User: The target is a flavin reductase family protein from the Asgard group: MLKKIEKGNSDLYPNPVALISAEYEGKESIITLAWVGTVCSSPPMVSISIRPSRFSYELVKSSREFVINIPTSSMIKQINLCGSKSGKTTDKWRICGFTKQLSKTISVPAIAECPVNMECKVTQVISLGSHEMFIAEVTQVHKDPDIHEKDGEMVVFARGKGGNYGKISRIM
The starting design is an 80-residue minibinder: VDVDALDVDEETKEAVRKVLEKNPEYADSDIDIMVFRDPDDETMVVFVYFLDEDGEVIGWDQVILNENGKEDENFIFIFN

Computed backbone of the complex, before any changes:
């Protein structure tokens, strides 16, 4: 069977699914992103890509801080809500029922219900096209003590009917 | 569920009908609906959550529509 040939497109799957919390001058939001990646191990650095029209873009660009919060599959409704609604008009902390956890190295709160929280300080912003990429140093990580029991509940975005979310299982 | 009785616009009602057609096992379930319209293009996503008698989500599905109201079969992460 021959492969289908397509014009260049964004066909890199699976992607991690993450909730990005941000704030600036009393304004706050949470946004669901999948274009998130580790880009350096020493110093520990990540990237996130965001459309300039997103409310969270303004917050991250202005504060130069964000938290990457890793959700579980029990949070699918909250994942879709944080991706669908604007923090400009919707109080996502309240609507999602999330609890604020104090961060150690930045002012942006973490989502206590998420088993992993990564505090990030932006070092570089790169203009691309439809999105801008934020490169950040990870300054602190918080992990639930039972995180290894939860790895299989973490969410990816992968191919499936309708562009489905998936979970992770061990190959062994 | 009586889709015509839902307090949503006709475009959303059509999307809900498509979700229900794909999920006949939930024909008698209550539903909850969320709509995303991307301000940067004409993409629309309708999420449908199927509920049990206690209001707990027991299933869900989505329909992604392009500017012409046709179901978009290309999956790409749109929230970034």
């Amino acid at each position: 069977m021959l492969k289908k040939i397509e014009k260049g497109n964004s066909d890199l799957y699976p992607n991690p699914v993450a909730l990005i919390s941000a704030e600036y001058e009393g304004k706050e939001s949470i946004i669901t992103l999948a274009w998130v990646g580790t880009v350096c191990s020493s110093p520990p650095m990540v990237s996130i890509s965001i459309r300039p029209s997103r409310f969270s873009y303004e917050l991250v660009k202005s504060s130069r801080e964000f938290v990457i919060n890793i959700p579980t599959s029990s949070m699918i409704k909250q994942i879709n809500l944080c991706g669908s609604k604007s923090g400009k008009t919707t109080d996502k902390w309240r609507i999602c029922g999330f609890t604020k956890q104090l961060s150690k190295t930045i002012s942006v709160p973490a989502i206590a219900e998420c088993p992993v929280n990564m505090e990030c300080k932006v070092t570089q912003v790169i203009s691309l096209g439809s999105h801008e990429m934020f490169i950040a140093e990870v300054t602190q990580v918080h992990k639930d003590p039972d995180i290894h029991e939860k790895d299989g509940e973490m969410v990816v975005f992968a191919r499936g009917k309708g562009g489905n979310y998936g979970k992770i299982s061990r190959i062994m | 569920v009586d889709v015509d009785a839902l307090d949503v616009d006709e475009e959303t009602k059509e999307a809900v009908r498509k979700v229900l057609e794909k999920n006949p096992e939930y024909a008698d379930s209550d539903i909850d609906i969320m709509v995303f319209r991307d301000p940067d293009d004409e993409t629309m996503v309708v999420f449908v959550y199927f509920l049990d008698e206690d209001g707990e989500v027991i299933g869900w599905d989505q329909v992604i529509l392009n500017e012409n109201g046709k179901e978009d079969e290309n999956f790409i992460f749109i929230f970034n």
How does it sit?

Reply: Every structure and outcome here is computed, with no experiment behind it. The binder lays its strands against a target helix, pairing its Asp32 with target Lys77 and placing its Met34, Phe47 and Tyr49 around target Asn80. Binder Asp38 and Asp40 form salt bridges with target Arg54. The binder's C-terminal tail lies across target Thr32 to Trp35 and Phe157. This design is the first baseline.

User: I'm planning to mutate the binder's Asp32 to Gly, Phe75 to Ile and Phe77 to Tyr. What happens to binding?

Reply: Predicted binding falls sharply, and no reliable pose emerges. Glycine cannot make the first strand's salt bridge to target Lys77. In the tail, both phenylalanines rest on target Phe157, so losing one ring and adding a hydroxyl to the other may disturb that packing.

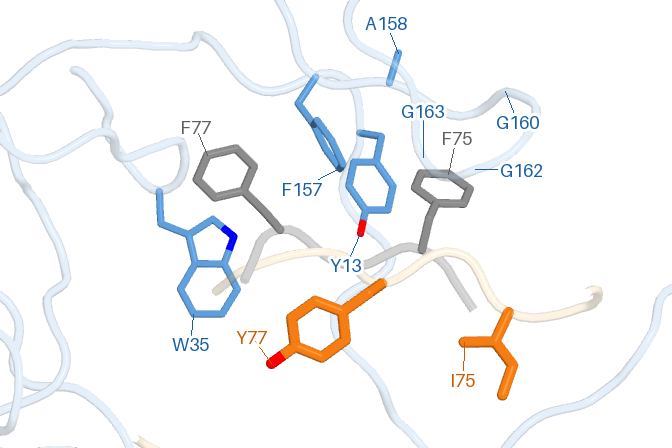
Phe77 to Tyr and Phe75 to Ile are overlaid on the baseline pose near target Trp35 and Phe157, with old side chains gray, new ones orange and target residues blue. In every panel, a dashed line is a polar contact in that particular model; the description keeps to bonds found in a majority of the models.

User: Is a variant with Met34 to His, Tyr49 to Glu and Phe75 to Ile predicted to strengthen or weaken binding?

Reply: It is predicted to weaken it greatly, leaving the placement uncertain. Met34, on the first strand, lies against target Asn80, Leu81, Ser84 and Lys85. Tyr49, on the second, touches target Lys77 and hydrogen-bonds to Asn80. More polar replacements probably cover this helix poorly, though the lost Phe75 ring may also matter.

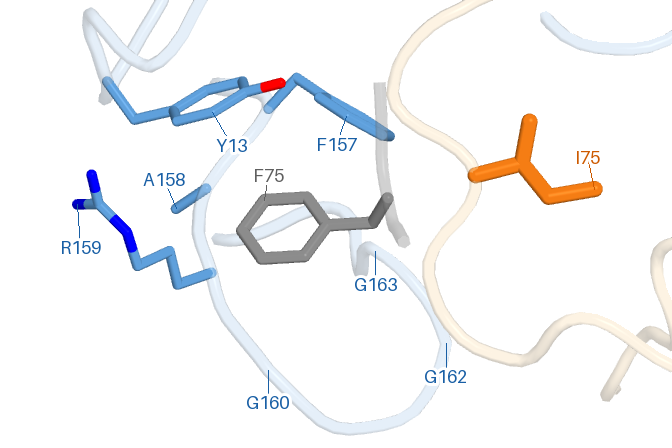
Phe75 to Ile is overlaid on the baseline pose near target Tyr13 and Phe157.

User: Would you expect Phe36 to Gly, Glu73 to Leu and Asn80 to Gln to help the binder engage?

Reply: Yes, they should help, and this variant becomes the baseline. At the binder's tip, the longer Gln80 keeps hydrogen bonds to the backbone of target Ala34 and Ser49, while its own backbone bonds to target Arg54 instead of Arg51. Gly36 gives up most of the packing on target Ser84, but binder Phe47 now reaches that serine and binder Val35 gains a backbone bond to target Lys85. Removing the ring may let the strands settle differently. Position 73, in a loop, makes no lasting contact either way. No single mutation can take the credit.

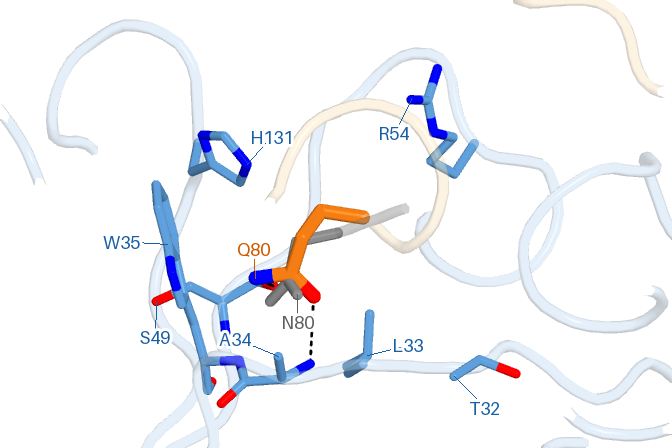
Asn80 to Gln is shown with target Ala34, Trp35, Ser49 and Arg54.

User: Tell me plainly whether Met34 to Glu, Tyr49 to Met and Phe75 to Gln help or harm binding.

Reply: They harm predicted binding badly, and no dependable pose results. Glutamate puts a charge where Met34 meets target Leu81, methionine lacks the hydroxyl Tyr49 offers target Asn80, and glutamine removes a ring lying against target Tyr13 and Phe157. Any of these could contribute.

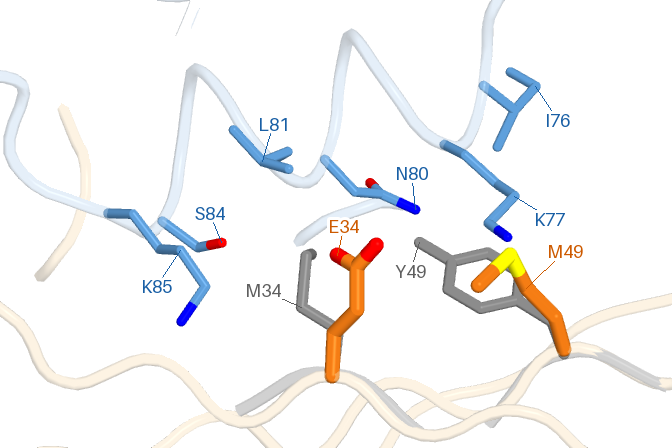
Met34 to Glu and Tyr49 to Met are overlaid on the baseline pose beside target Lys77, Asn80 and Leu81.

User: Do Lys22 to Arg, Asp41 to Glu and Gln62 to Arg make the association less stable?

Reply: No, the modelled association becomes much more stable, and all three join the baseline. In a binder loop, Glu41 forms a salt bridge with target Arg51, where the shorter aspartate has no steady partner. On the third strand, Arg62 trades glutamine's hydrogen bond to target Gly162 for bonds to the backbone of Lys161 and Gly163. Arginine's several donors plausibly suit this glycine-rich loop, and binder Ile64 and Leu73 now engage Gly162 too. Helix position 22 has no steady target contact before or after. The individual contributions remain unseparated.

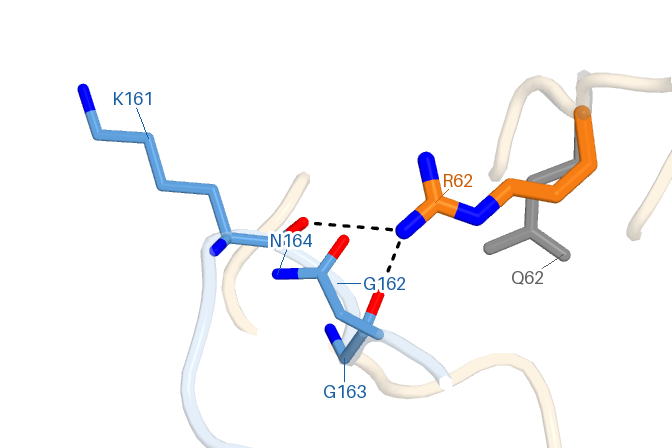
Gln62 to Arg is shown beside target Lys161, Gly162 and Gly163.

User: Is a variant with Asp32 to Arg, Met34 to Trp and Gln80 to Val a stronger or weaker binder than the baseline?

Reply: Far weaker, by prediction, with no trustworthy pose. Arginine would face the like charge of target Lys77, and tryptophan may crowd the helix. Valine's side chain cannot replace the hydrogen bonds Gln80 now makes to the backbone of target Ala34 and Trp35.

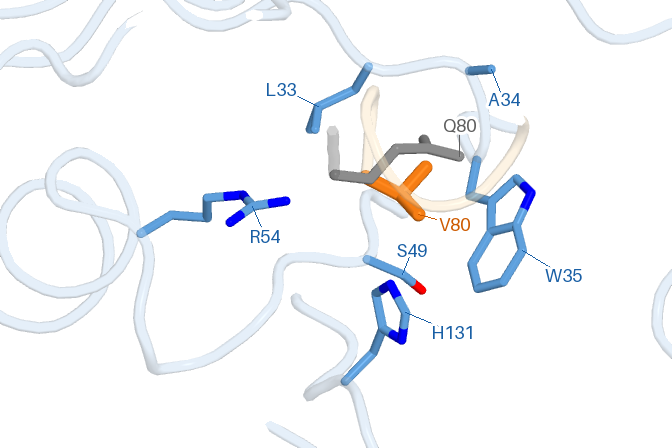
Gln80 to Val is shown near target Ala34, Trp35 and His131.

User: Suppose I introduce Leu73 to Gln, Phe77 to Trp and Ile78 to Val. What happens to binding?

Reply: Computed binding drops steeply. In this baseline, Phe77 nestles against target Phe157, Gly163, Asn164 and Tyr165, whereas the larger tryptophan lies against target Ser84. Position 78 moves from target Thr32 and Phe157 to Trp35. Gln73 keeps the backbone bond to target Gly162 but loses the packing there. The tail seems to fit less well once rearranged.

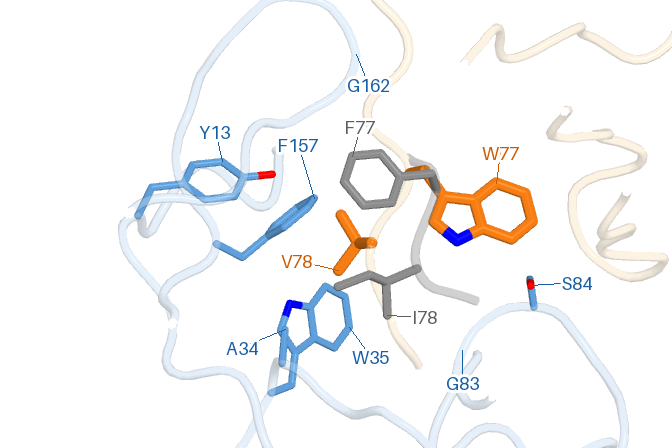
Phe77 to Trp and Ile78 to Val are shown among target Trp35, Ser84 and Phe157.

User: Are Asp32 to Leu, Glu41 to Lys and Gln80 to Asn predicted to strengthen or weaken binding?

Reply: They are predicted to weaken it substantially. Leu32 only grazes target Lys77, and Lys41 brings a positive charge close to target Arg51, so two salt bridges disappear. Binder Asn80 still bonds to the backbone of target Ala34 and Trp35, making the charge changes the likelier cause.

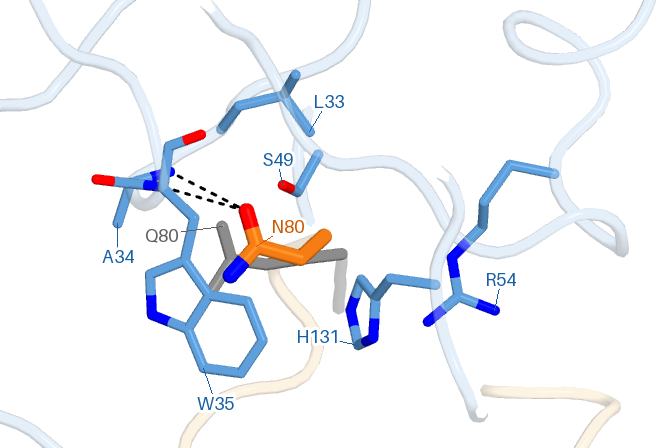
Gln80 to Asn is shown with target Leu33, Ala34, Trp35 and Arg54.

User: Would you expect Asp32 to Trp, Val57 to Leu and Ile78 to Leu to help engagement?

Reply: No, they should hinder it, though less severely than the previous step. Trp32 loses the salt bridge to target Lys77, and the loop's Leu57 hardly reaches that lysine, which valine rests against. Leu78 leaves target Thr32 and Phe157 for Gly83, suggesting that shape matters there as well as hydrophobicity.

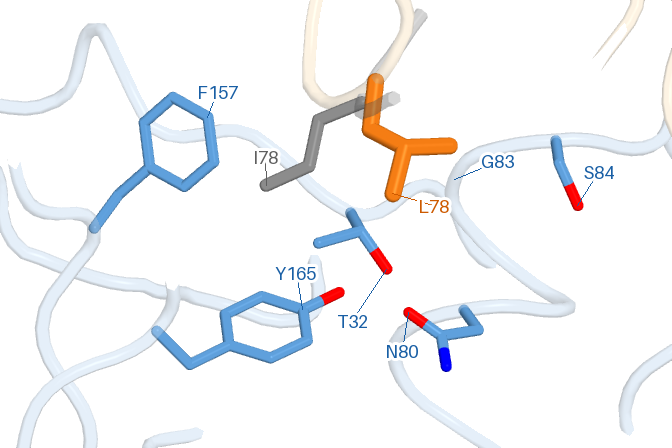
Ile78 to Leu is shown near target Thr32, Gly83 and Phe157.

User: Plainly, do Asp32 to Phe, Asp38 to Asn and Phe77 to Leu help or harm?

Reply: They do heavy harm to predicted binding. On the first strand, Phe32 touches target Lys77 and Asn38 hydrogen-bonds to target Arg54, but neither supplies a complementary charge. Leu77 contacts target Trp35 and Phe157, losing the phenylalanine's hold on Gly162 through Tyr165.

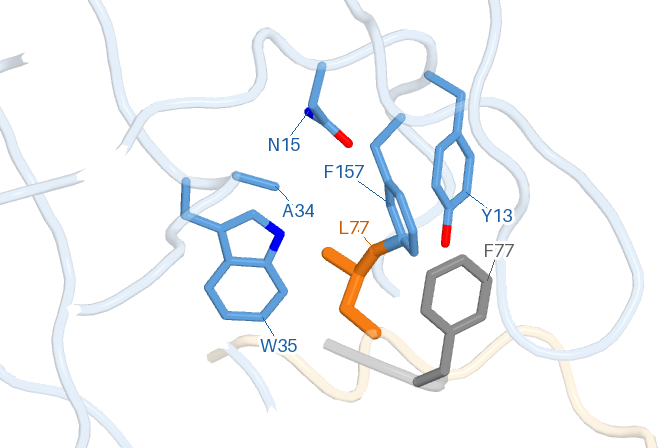
Phe77 to Leu is shown near target Trp35 and Phe157, with the old binder overlaid on the new pose.

User: Do Leu73 to Lys, Ile76 to Arg and Ile78 to Val destabilize the association?

Reply: Yes, the modelled association is far less stable. Lys73 loses the backbone bond to target Gly162, Arg76 abandons isoleucine's packing on target Phe157 and Gly162, and Val78 merely brushes target Gly83. Long, charged side chains probably suit this patch poorly, especially with target Lys161 nearby.

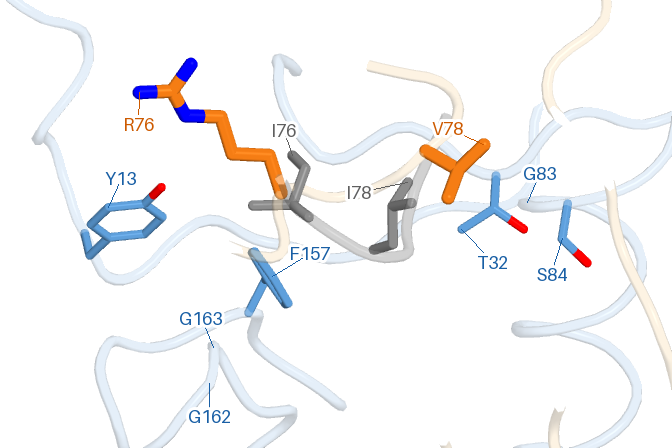
Ile76 to Arg and Ile78 to Val are shown near target Thr32, Phe157 and Gly162.

User: Do Asp32 to Asn, Arg37 to Val and Arg62 to Lys give a stronger or weaker binder?

Reply: A much weaker one is predicted, in a shifted pose. Neutral Asn32 lets go of target Lys77. Lys62 keeps the charge but loses the bonds to target Lys161 and Gly163, hinting that arginine's hydrogen-bonding geometry matters. Position 37, on the first strand, skims the target either way, so its contacts explain little.

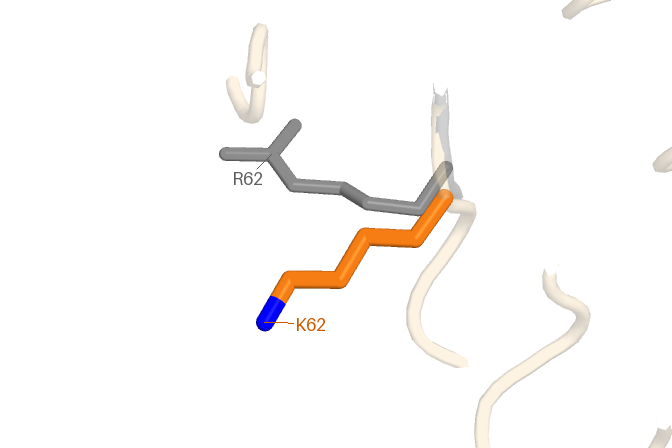
Arg62 to Lys is shown with the old binder overlaid on the new pose and no target residue close enough to draw.

User: What happens to binding with Met34 to Gln, Glu41 to Phe and Tyr49 to Leu?

Reply: Predicted binding decreases greatly, and the pose is unresolved. Glutamine is about methionine's size but polar, perhaps a poor partner for target Leu81. Phenylalanine cannot form the salt bridge to target Arg51, nor leucine the hydrogen bond to target Asn80.

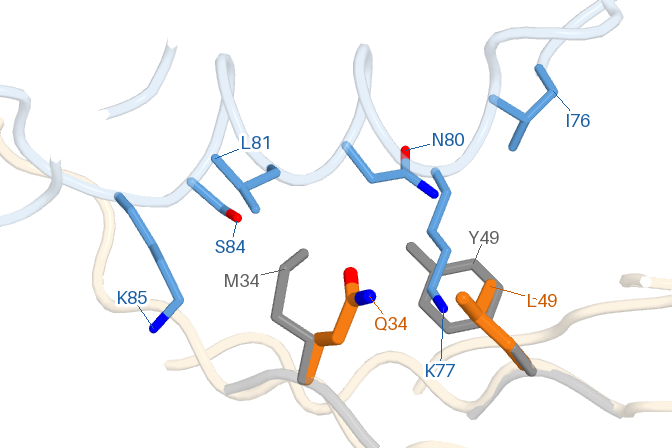
Met34 to Gln and Tyr49 to Leu are overlaid on the baseline pose beside target Lys77, Asn80 and Leu81.

User: Should Asp38 to Glu, Ile76 to Leu and Gln80 to Arg strengthen or weaken binding?

Reply: They are predicted to weaken it markedly, and the binder shifts. Glu38 touches target Arg54 without a salt bridge, and binder Asp40 loses its bridge too. Leu76 comes away from target Phe157 and Gly162. Arg80 rests on target Trp35 without glutamine's hydrogen bonds. Preserving charge or hydrophobicity apparently does not guarantee a fit.

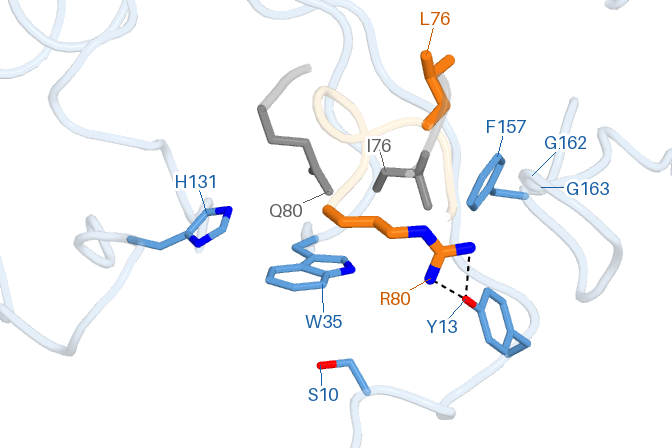
Gln80 to Arg and Ile76 to Leu are shown near target Trp35 and Phe157, with the old binder overlaid on the new pose.

User: Would you expect Asp32 to Arg, Asp40 to Ser and Leu73 to Glu to help engagement?

Reply: No, they should hinder it severely, and no convincing pose appears. The loop's Asp40 contacts target Arg51, Ser53 and Arg54, and serine cannot supply its charge. Arg32 may repel target Lys77, while Glu73 replaces a hydrophobic side chain lying on target Lys161 and Gly162.

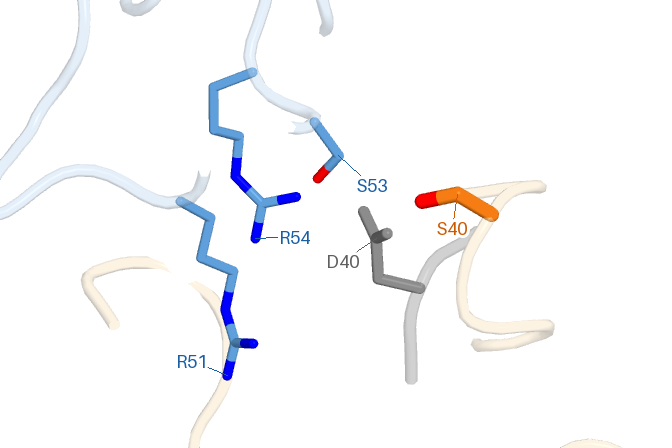
Asp40 to Ser is shown beside target Arg51, Ser53 and Arg54.

User: Tell me whether Phe47 to Tyr, Leu73 to Met and Ile76 to Leu help or harm.

Reply: They harm predicted binding considerably. On the second strand, Tyr47 keeps contact with target Asn80 but loses Ser84. Met73 detaches from target Lys161 and Gly162, and Leu76 only brushes target Phe157 and Arg159. Even conservative swaps seem able to loosen the grip on this loop.

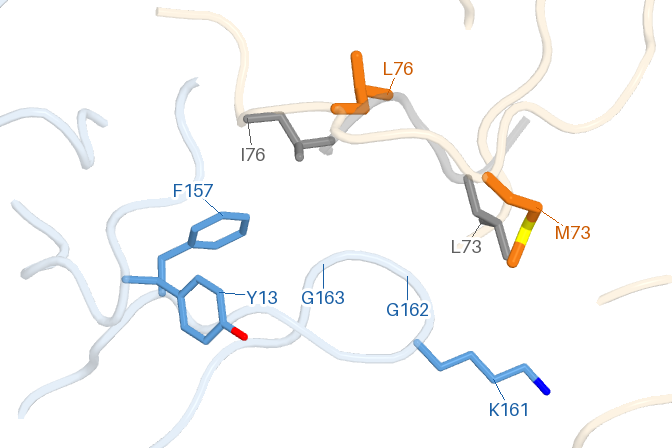
Ile76 to Leu and Leu73 to Met are shown near target Phe157, Lys161 and Gly162.

User: Which design comes out best?

Reply: The baseline from the fifth step, which carries Lys22 to Arg, Phe36 to Gly, Asp41 to Glu, Gln62 to Arg, Glu73 to Leu and Asn80 to Gln. It is predicted to bind far better than the start, with a confidently modelled interface.
Its sequence is: VDVDALDVDEETKEAVRKVLERNPEYADSDIDIMVGRDPDEETMVVFVYFLDEDGEVIGWDRVILNENGKEDLNFIFIFQ

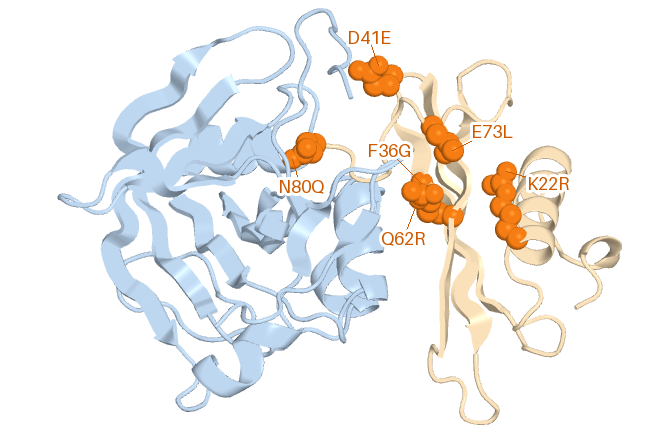
The final complex shows the target in pale blue, the binder in pale orange and side chains that differ from the start as orange spheres.

User: What does this target want from a binder?

Reply: Every step changes several residues, so single-position preferences are inferences. The predictions favor acids facing the target's basic residues: binder Asp32 for Lys77, Asp38 and Asp40 for Arg54, and Glu41 for Arg51. Against the target helix, they favor the binder's flexible, nonpolar Met34, aromatic Phe47 and hydrogen-bonding Tyr49.

Around target Phe157 and the glycine-rich loop, they favor binder Arg62 bonding to the backbone, with Leu73, Ile76, Phe77 and Ile78 providing closely fitted hydrophobic packing. At the binder's tip, they favor an amide such as Gln80 bonding to the backbone of target Ala34 and Trp35.

They disfavor neutralizing or reversing the acids, putting polar or bulky groups at binder position 34, and charging or reshaping the tail's hydrophobic side chains.